# Nanobody replacements against a bacterial acyl carrier protein

A methionine, with its long, flexible, sulfur-bearing side chain, sat among leucines, alanines and polar residues on a helical face of the target, a bacterial acyl carrier protein.

Target sequence: MKGSLDNQFKKELKQLIIDSCDIPLSADDFDDTKPLFGPQSFANLDSLDALQIAMAVQKKYNVVINDSKELRRVSDSLNSFADFLKPE

Starting nanobody: QVQLQESGGGLVQAGGSLRLSCAASGTNISNYDFGWYRQAPGKEREFVAAIAAFGFTVYADSVKGRFTISRDNAKNTVYLQMNSLKPEDTAVYYCAVLTGGSTVRVDGSYWGQGTQVTVSS

Here is the predicted structure of the unmutated complex.
Amino acid sequence: MKGSLDNQFKKELKQLIIDSCDIPLSADDFDDTKPLFGPQSFANLDSLDALQIAMAVQKKYNVVINDSKELRRVSDSLNSFADFLKPE
Amino acid sequence: QVQLQESGGGLVQAGGSLRLSCAASGTNISNYDFGWYRQAPGKEREFVAAIAAFGFTVYADSVKGRFTISRDNAKNTVYLQMNSLKPEDTAVYYCAVLTGGSTVRVDGSYWGQGTQVTVSS
């Protein structure tokens, strides 16, 4: 099952992002379809946030993201990022 | 327990280069993530660069293209190569272990003593 179709997986991923970046919002405030980075994003995450997310996903999912460019490319939404981490 | 020692700071003319070293002892650095931070007088400590154990690197916009973070696990050392230095780069530079979460930005579990970098015009 793709990550975007797995509500439990997405809930865990949202919480991991919130905790890693110290976002003052809850997982319930998360819009699965909005960008993770940039001015229209959930929290307007920056380059250090990208590193924190990359470190966290490596530790939890054993997935390596090589740089912030790759991370931004695969995370135009939470759904896209979930599918990248759990492609089925 | 991890101990960090920064070195390589000094006085340099604008446009010059320095390489900072952060030697770790008490543990093997291969499983740790590291960051360089700096603090100018009267300012808050700011992020400069970071490197994950798996090689992911990130830089503050103000140093991108001029500074390079690297690691040498065999020497148990992290480096910051600083090129094209500007007077605005003048600060005490600190190496830190990054523990993840919100602490990555502000307070690694372990800080070194710092090394002064002074860039004259």

All structures and changes in binding were computed, not measured. Each step altered the template, meaning the best design so far. Numbering is sequential along each chain and follows no antibody scheme.

## CDR loops along the target's helices

Step 1 combined A53S in CDR2 with G100L and V104G in CDR3, and was predicted to be helpful. The starting nanobody could not be placed reliably on the target, but this variant could. L100 lay against target M55 and A56, G104 grazed target S20 and Q52, and S53 made no lasting contact. Leucine plausibly supplied nonpolar surface that glycine lacked, although its effect was not isolated. All three entered the template.

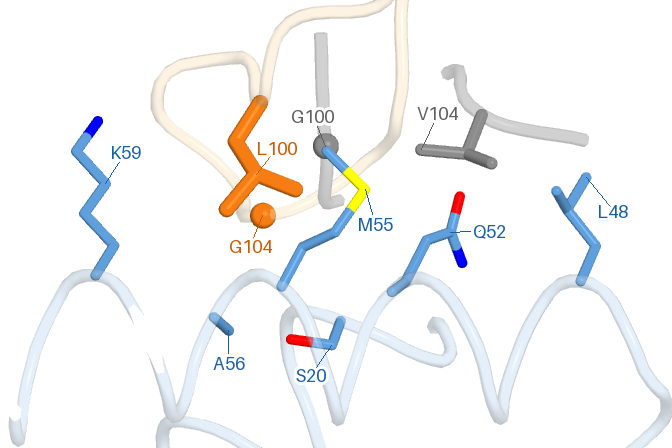
G100L and V104G near target S20, Q52, M55 and A56, with old side chains gray, new ones orange and target residues blue. Only one of the repeated predictions is pictured each time, with dashes for its possible hydrogen bonds; the text counts only contacts that most of the models share.

Step 2, V58M in CDR2, was predicted to be harmful. Valine had rested on target S47 and L51, and with methionine the binding geometry became uncertain. That space may suit a compact, branched side chain better than a long one. V58 stayed.

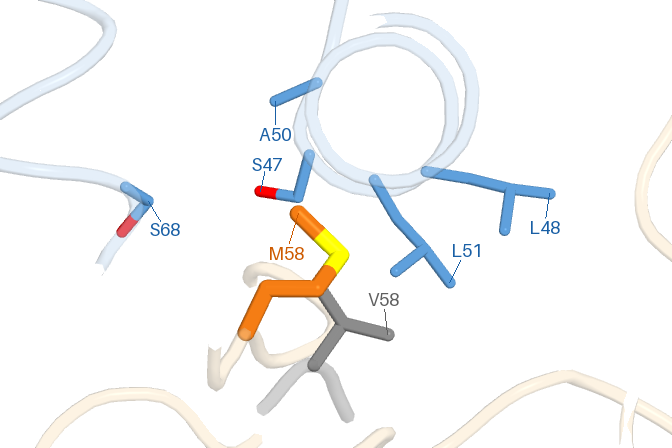
V58M near target S47, L48 and L51.

Step 3 made D33M in CDR1, F56N in CDR2 and L100Y in CDR3, a set predicted to be very harmful. F56 had been surrounded by target A50, L51, A54, I65 through S68, and L71, while D33 and L100 both met target M55. No dependable complex emerged, and the set was dropped. Putting a small amide in the ring's largely nonpolar pocket was a likely contributor.

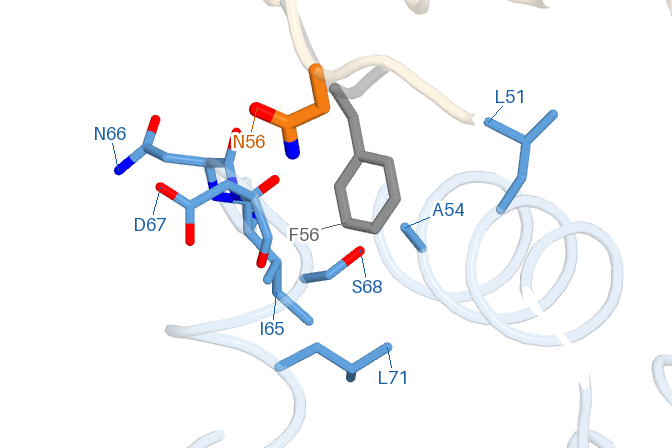
F56N laid onto the earlier design's pose, with target L51, A54, I65 and L71.

In step 4, D33I alone was predicted to be harmful. Aspartate had leaned on target M55, whereas the isoleucine variant found no clear placement and was discarded. A nonpolar neighbour was evidently not enough to make this branched, hydrophobic residue fit.

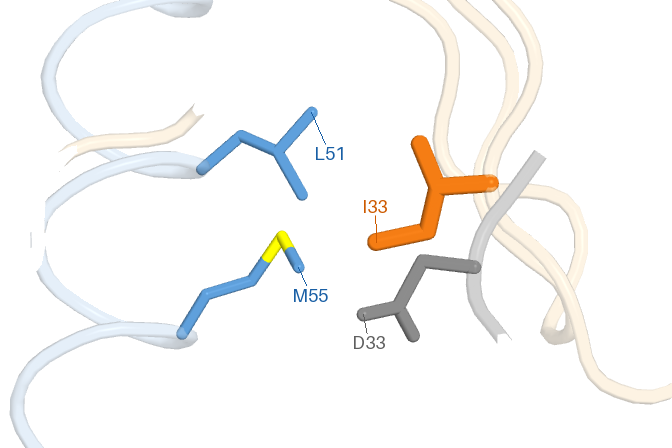
D33I beside target L51 and M55.

Step 5 joined F54N in CDR2 to G104L and V106I in CDR3, and was predicted to be harmful. F54 had covered target A54, M55, Q58 and V64. V106 had touched target Q52 and M55, with a backbone hydrogen bond to that glutamine. The variant docked unconvincingly and was not kept. Lost aromatic packing or crowding from the larger CDR3 side chains could have been responsible.

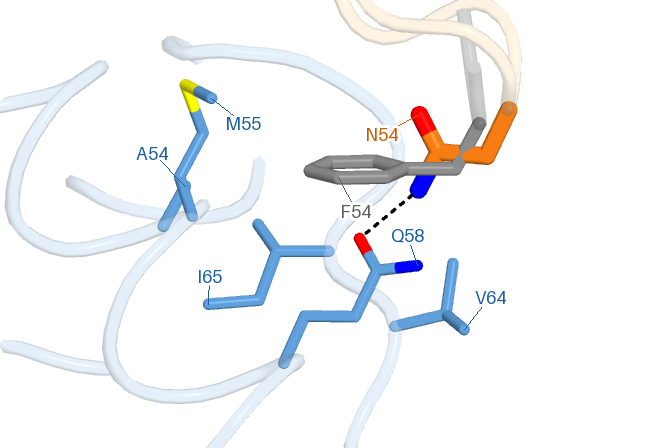
F54N near target A54, M55, Q58 and V64.

For step 6, the pairing of F56N and V58A was predicted to be severely harmful. Both replacements shrank side chains that had pressed on target L51, and no credible binding mode remained, probably because too much nonpolar surface was gone. The template stood.

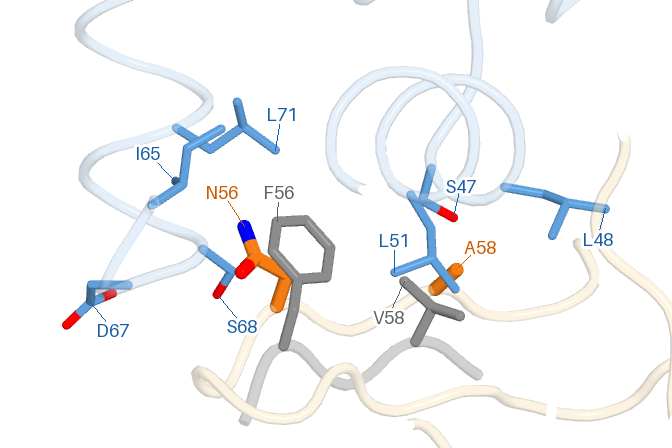
F56N and V58A with target S47, L51, I65 and L71.

Step 7 tested F54V alone, which was predicted to be harmful. Without the ring that had spanned target A54, M55, Q58 and V64, the nanobody's position was unresolved. Valine is also hydrophobic, so reach or flatness seemed to matter. F54 was retained.

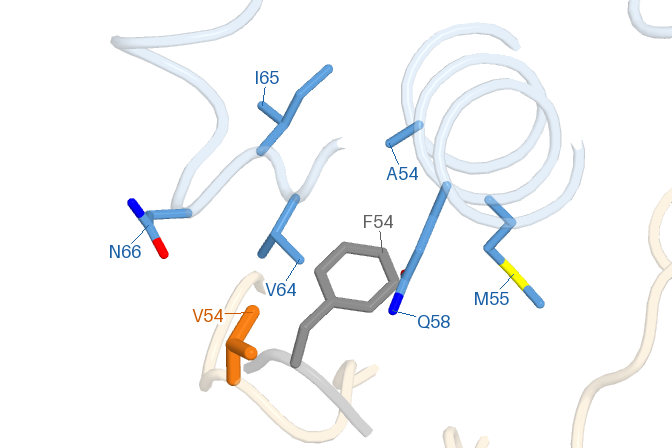
F54V near target A54, M55, Q58 and V64.

## CDR1 and the target's acidic edge

Step 8 introduced D33N in CDR1 with T103R and R105K in CDR3, and was predicted to be helpful. T103 and R105 had only brushed the target. Now R103 formed a salt bridge with target D19 and a backbone-to-backbone hydrogen bond with target S20. K105 paired with target D22, rested on target S20 and hydrogen-bonded to its backbone. N33 stayed against target M55, and V106 reached target L51. Better pairing of positive side chains with the aspartates was a reasonable explanation, though credit could not be divided. All three were carried forward.

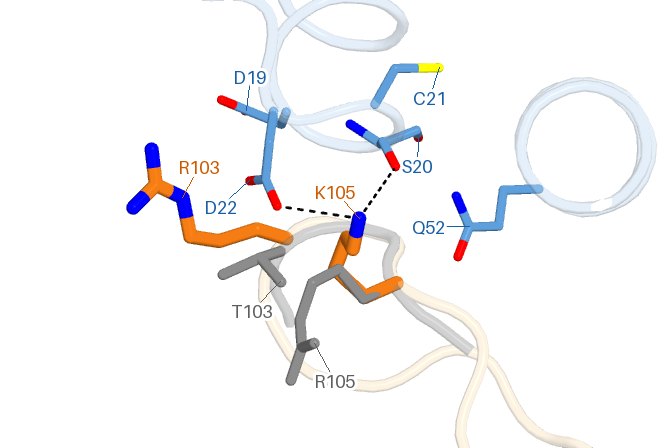
R105K and T103R near target D19, S20 and D22.

Step 9, I29V in CDR1, was predicted to be harmless, leaving things about the same. Neither side chain held a target contact, which fitted the indifference to one lost carbon. The template kept I29.

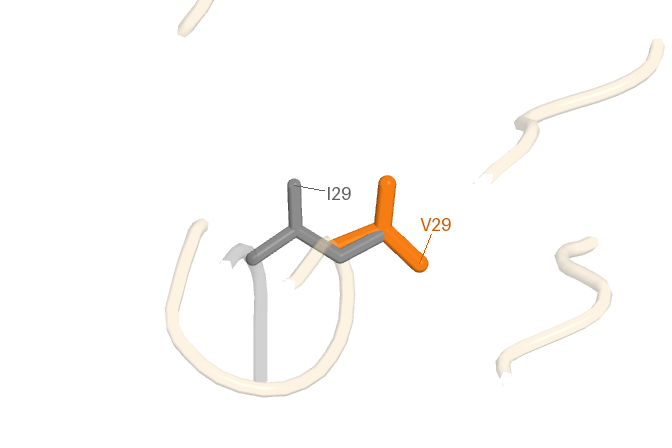
I29V, with no target residue close enough to draw.

## The surface around target L51 and M55

In step 10, F54M, F56A and V106S were together predicted to be very harmful. Both CDR2 rings disappeared, along with the valine that had lain on target L51, Q52 and M55. The complex could no longer be modelled with confidence, consistent with a broad loss of nonpolar packing. None was adopted.

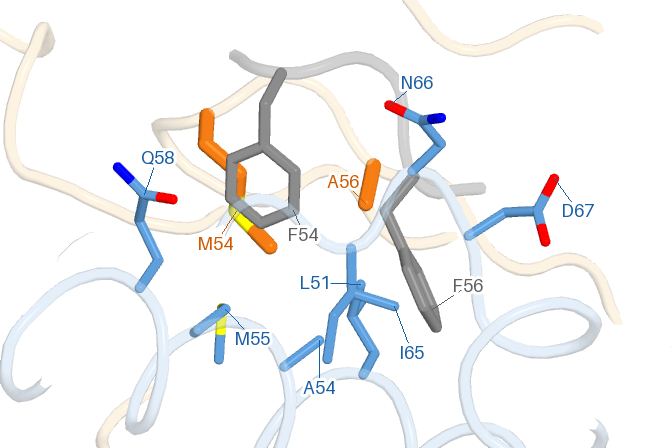
F56A and F54M with target L51, A54, M55 and I65.

Step 11 changed the same positions through F54Y, F56K and V106Y, and was predicted to be strongly harmful. No trustworthy arrangement was found, and the template was unchanged. In the old geometry, lysine would have brought a charge near target L51, I65 and L71, while tyrosine might have overfilled the valine's space.

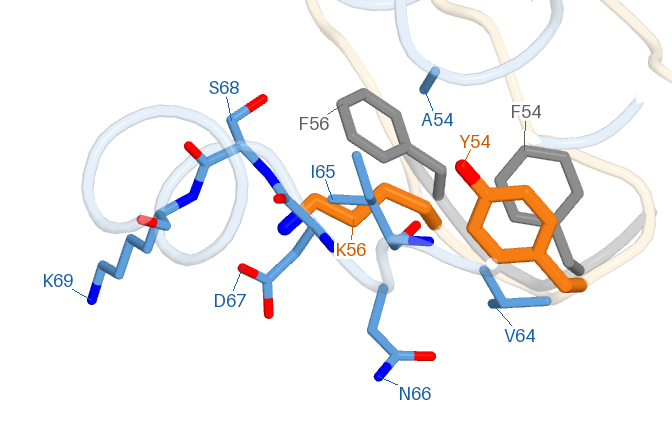
F56K and F54Y laid onto the earlier design's pose, with target A54, V64, I65 and D67.

Step 12, F54I with L100I, was predicted to be harmful. I54 kept target M55 and Q58 but lost A54, V64 and I65, while I100 traded target A56 for Q52. The nanobody shifted, bringing its A52 onto target M55. Backbone hydrogen bonds from Y59 to target S47 and from R103 to target S20 broke, as did the K105 salt bridge to target D22. Changes in nonpolar shape thus appeared able to disturb distant polar contacts. The pair was dropped.

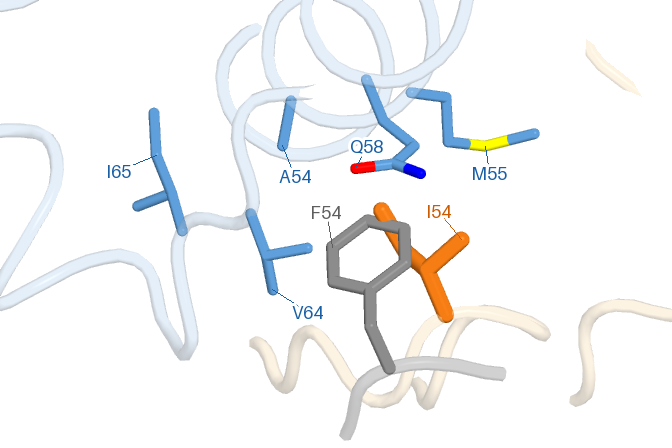
F54I near target A54, M55, Q58 and V64.

## CDR3 and the CDR2 turn

Step 13 made S102E in CDR3, which was predicted to be helpful. Neither residue steadily touched the target. Elsewhere, T57 gained a backbone hydrogen bond to target S68, and V106 lost contact with target L51. These contacts did not clearly explain the gain. E102 joined the template.

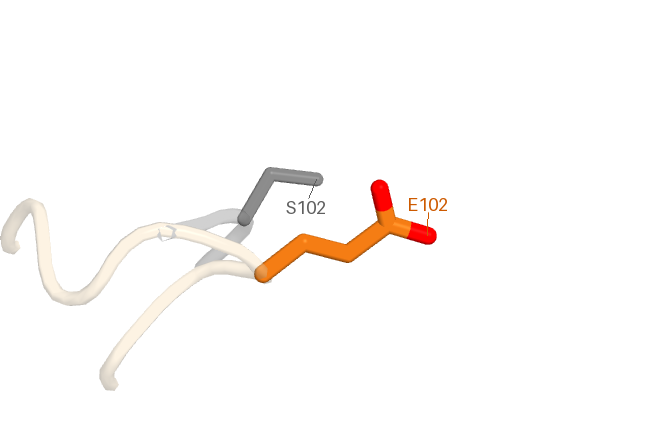
S102E, with no target residue near enough to show.

In step 14, the adjacent replacements G55F and F56Y were predicted to be harmful. G55 had skimmed target N66, and the much larger F55 merely skimmed target S68. Y56 hydrogen-bonded to the backbone of target S47 and, through its own backbone, to target S68, but left target A54 and I65 through D67. Despite some new packing nearby, F54 lost target M55 and V64, and T57 lost its hydrogen bond. The new bonds apparently did not repay the rearranged packing, and neither replacement was kept.

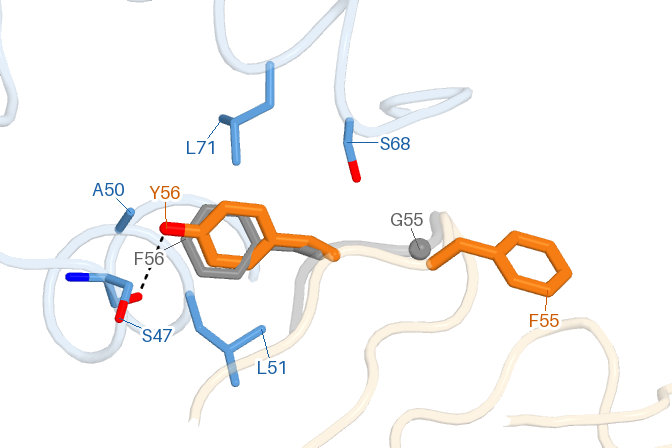
F56Y and G55F, with the old binder laid onto the new pose, near target S47, L51, S68 and L71.

Step 15 combined F54L, L100F and R103W, and was predicted to be very harmful. It removed the ring over target M55, enlarged the leucine lying on target M55, A56 and K59, and took away the charge paired with target D19. Any of these could have mattered, since the variant had no settled placement to inspect. It was discarded.

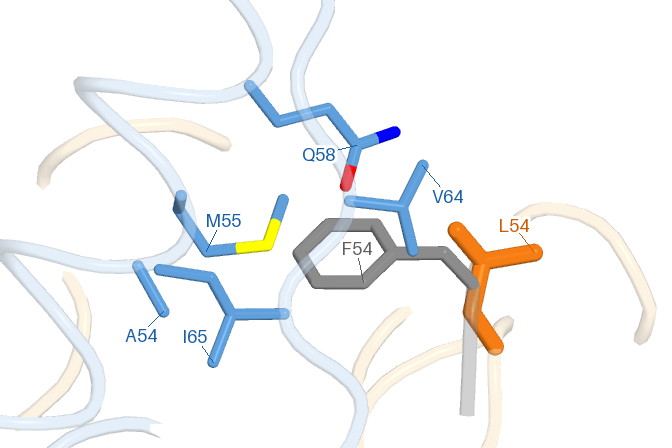
F54L near target A54, M55, Q58 and V64.

For step 16, F54Y, L100I and K105L were predicted to be harmful. Y54 preserved the ring's packing and added a hydrogen bond to the backbone of target A54. However, I100 held only target M55, and L105 just grazed target S20 and Q52, where lysine had by then been resting on the latter. T57 and V106 lost their backbone hydrogen bonds, and V106 left target M55. The losses seemed to outweigh the new bond, so tyrosine itself was not necessarily at fault. The template stood.

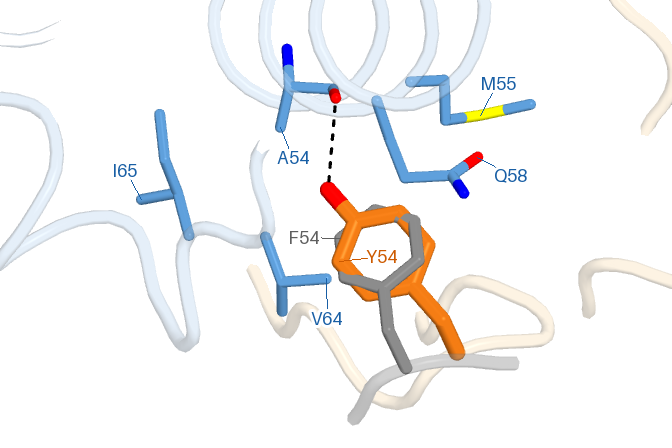
F54Y near target A54, M55, Q58 and V64.

Step 17, D107R with G108V in CDR3, was predicted to be helpful. Neither position engaged the target consistently before or after. V106 regained target L51, while framework F47 lost target L48. An indirect effect of loop shape or charge was possible, but the contacts left the cause open. Both were carried forward.

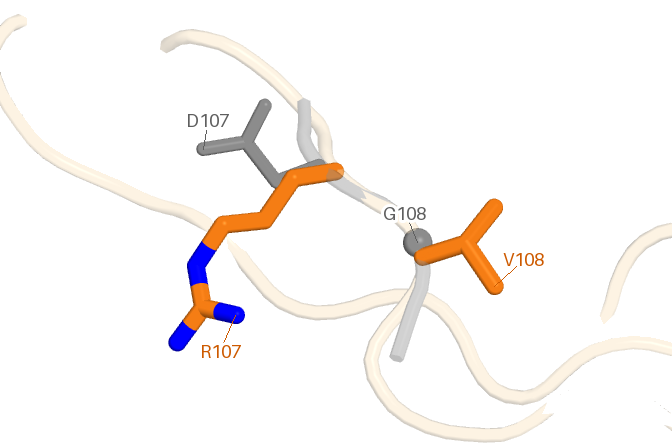
D107R and G108V, with no target residue within drawing range.

## Across the three CDRs

Step 18 brought N28D in CDR1, T57I in CDR2 and G101T in CDR3, and was predicted to be helpful. Position 28 still had no stable contact, and T101 newly brushed target K59. I57 kept the hydrogen bond to target S68, which used its backbone and so needed no threonine hydroxyl. F47 recovered target L48, while R103 lost its backbone bond to target S20. No single cause stood out, and all three entered the template.

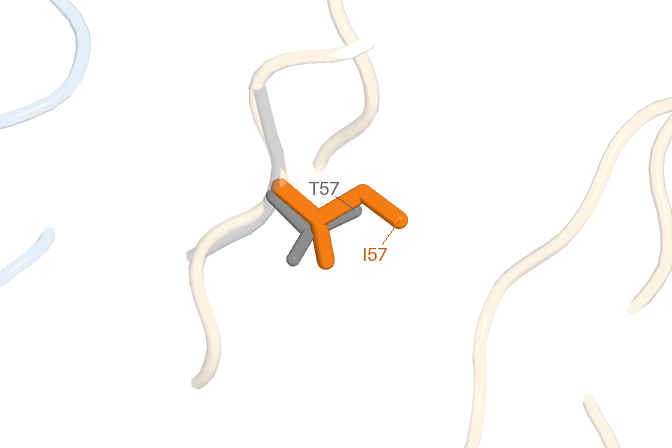
T57I, with no target residue close enough to draw.

In step 19, N33L, F56L and R103Y were predicted to be severely harmful. N33 had touched target M55, F56 had filled its pocket, and R103 had by now paired with target D22. The variant lacked a well-defined binding mode and was set aside. Losing both the ring and the salt bridge was a plausible cause, and L33 echoed the hydrophobic replacement of step 4.

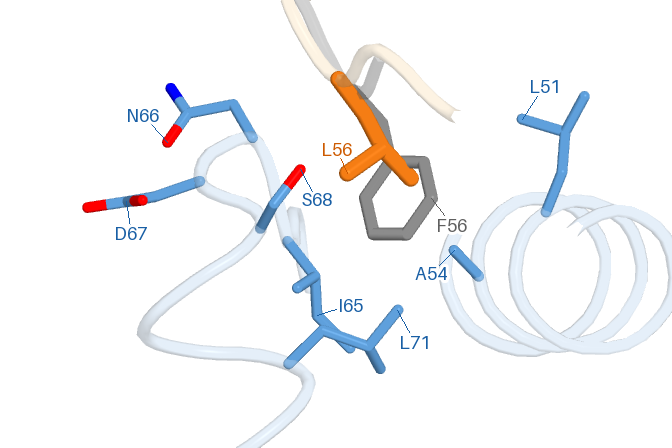
F56L among target L51, A54, I65 and L71.

## The whole interface

The best design was the template from step 18. Its predicted binding was far better than that of the starting nanobody, and its interface was modelled with confidence.

Final sequence: QVQLQESGGGLVQAGGSLRLSCAASGTDISNYNFGWYRQAPGKEREFVAAIASFGFIVYADSVKGRFTISRDNAKNTVYLQMNSLKPEDTAVYYCAVLTLTERGKVRVSYWGQGTQVTVSS

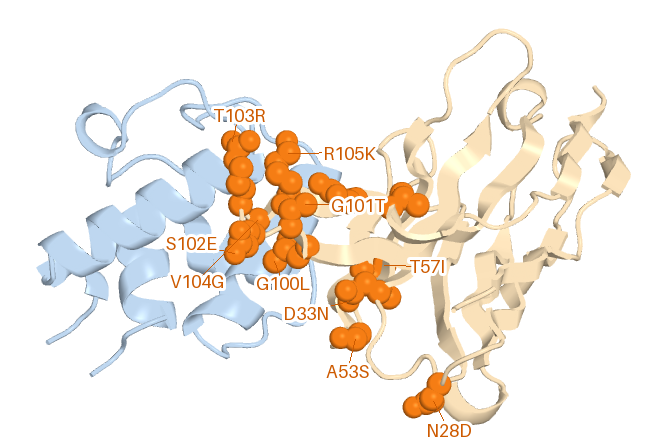
The final complex, with the target pale blue, the binder pale orange and side chains that differ from the start as orange spheres.

The predictions favored a nonpolar core built on two CDR2 phenylalanines: F54 over target A54, M55, Q58 and V64, and F56 among target L51, I65 and L71. Around them, the favored designs had compact valines at binder positions 58 and 106 against target L51, with leucine at 100 and a small polar residue at 33 against target M55.

At the edge, the predictions favored positive side chains, R103 and K105, near target D19 and D22, and both ended up paired with the latter. Backbone hydrogen bonds from I57, Y59, G104 and V106 reached target S68, S47, S20 and Q52, respectively. Positions without steady contacts, such as 102 and the pair 107 and 108, also offered predicted gains.

Single replacements argued against valine at binder position 54, methionine at 58 and isoleucine at 33. Every variant that replaced F56, V106, R103 or K105 also fared worse, although always alongside other changes. The predictions generally favored keeping the rings seated over gaining a hydrogen bond at the cost of surrounding contacts.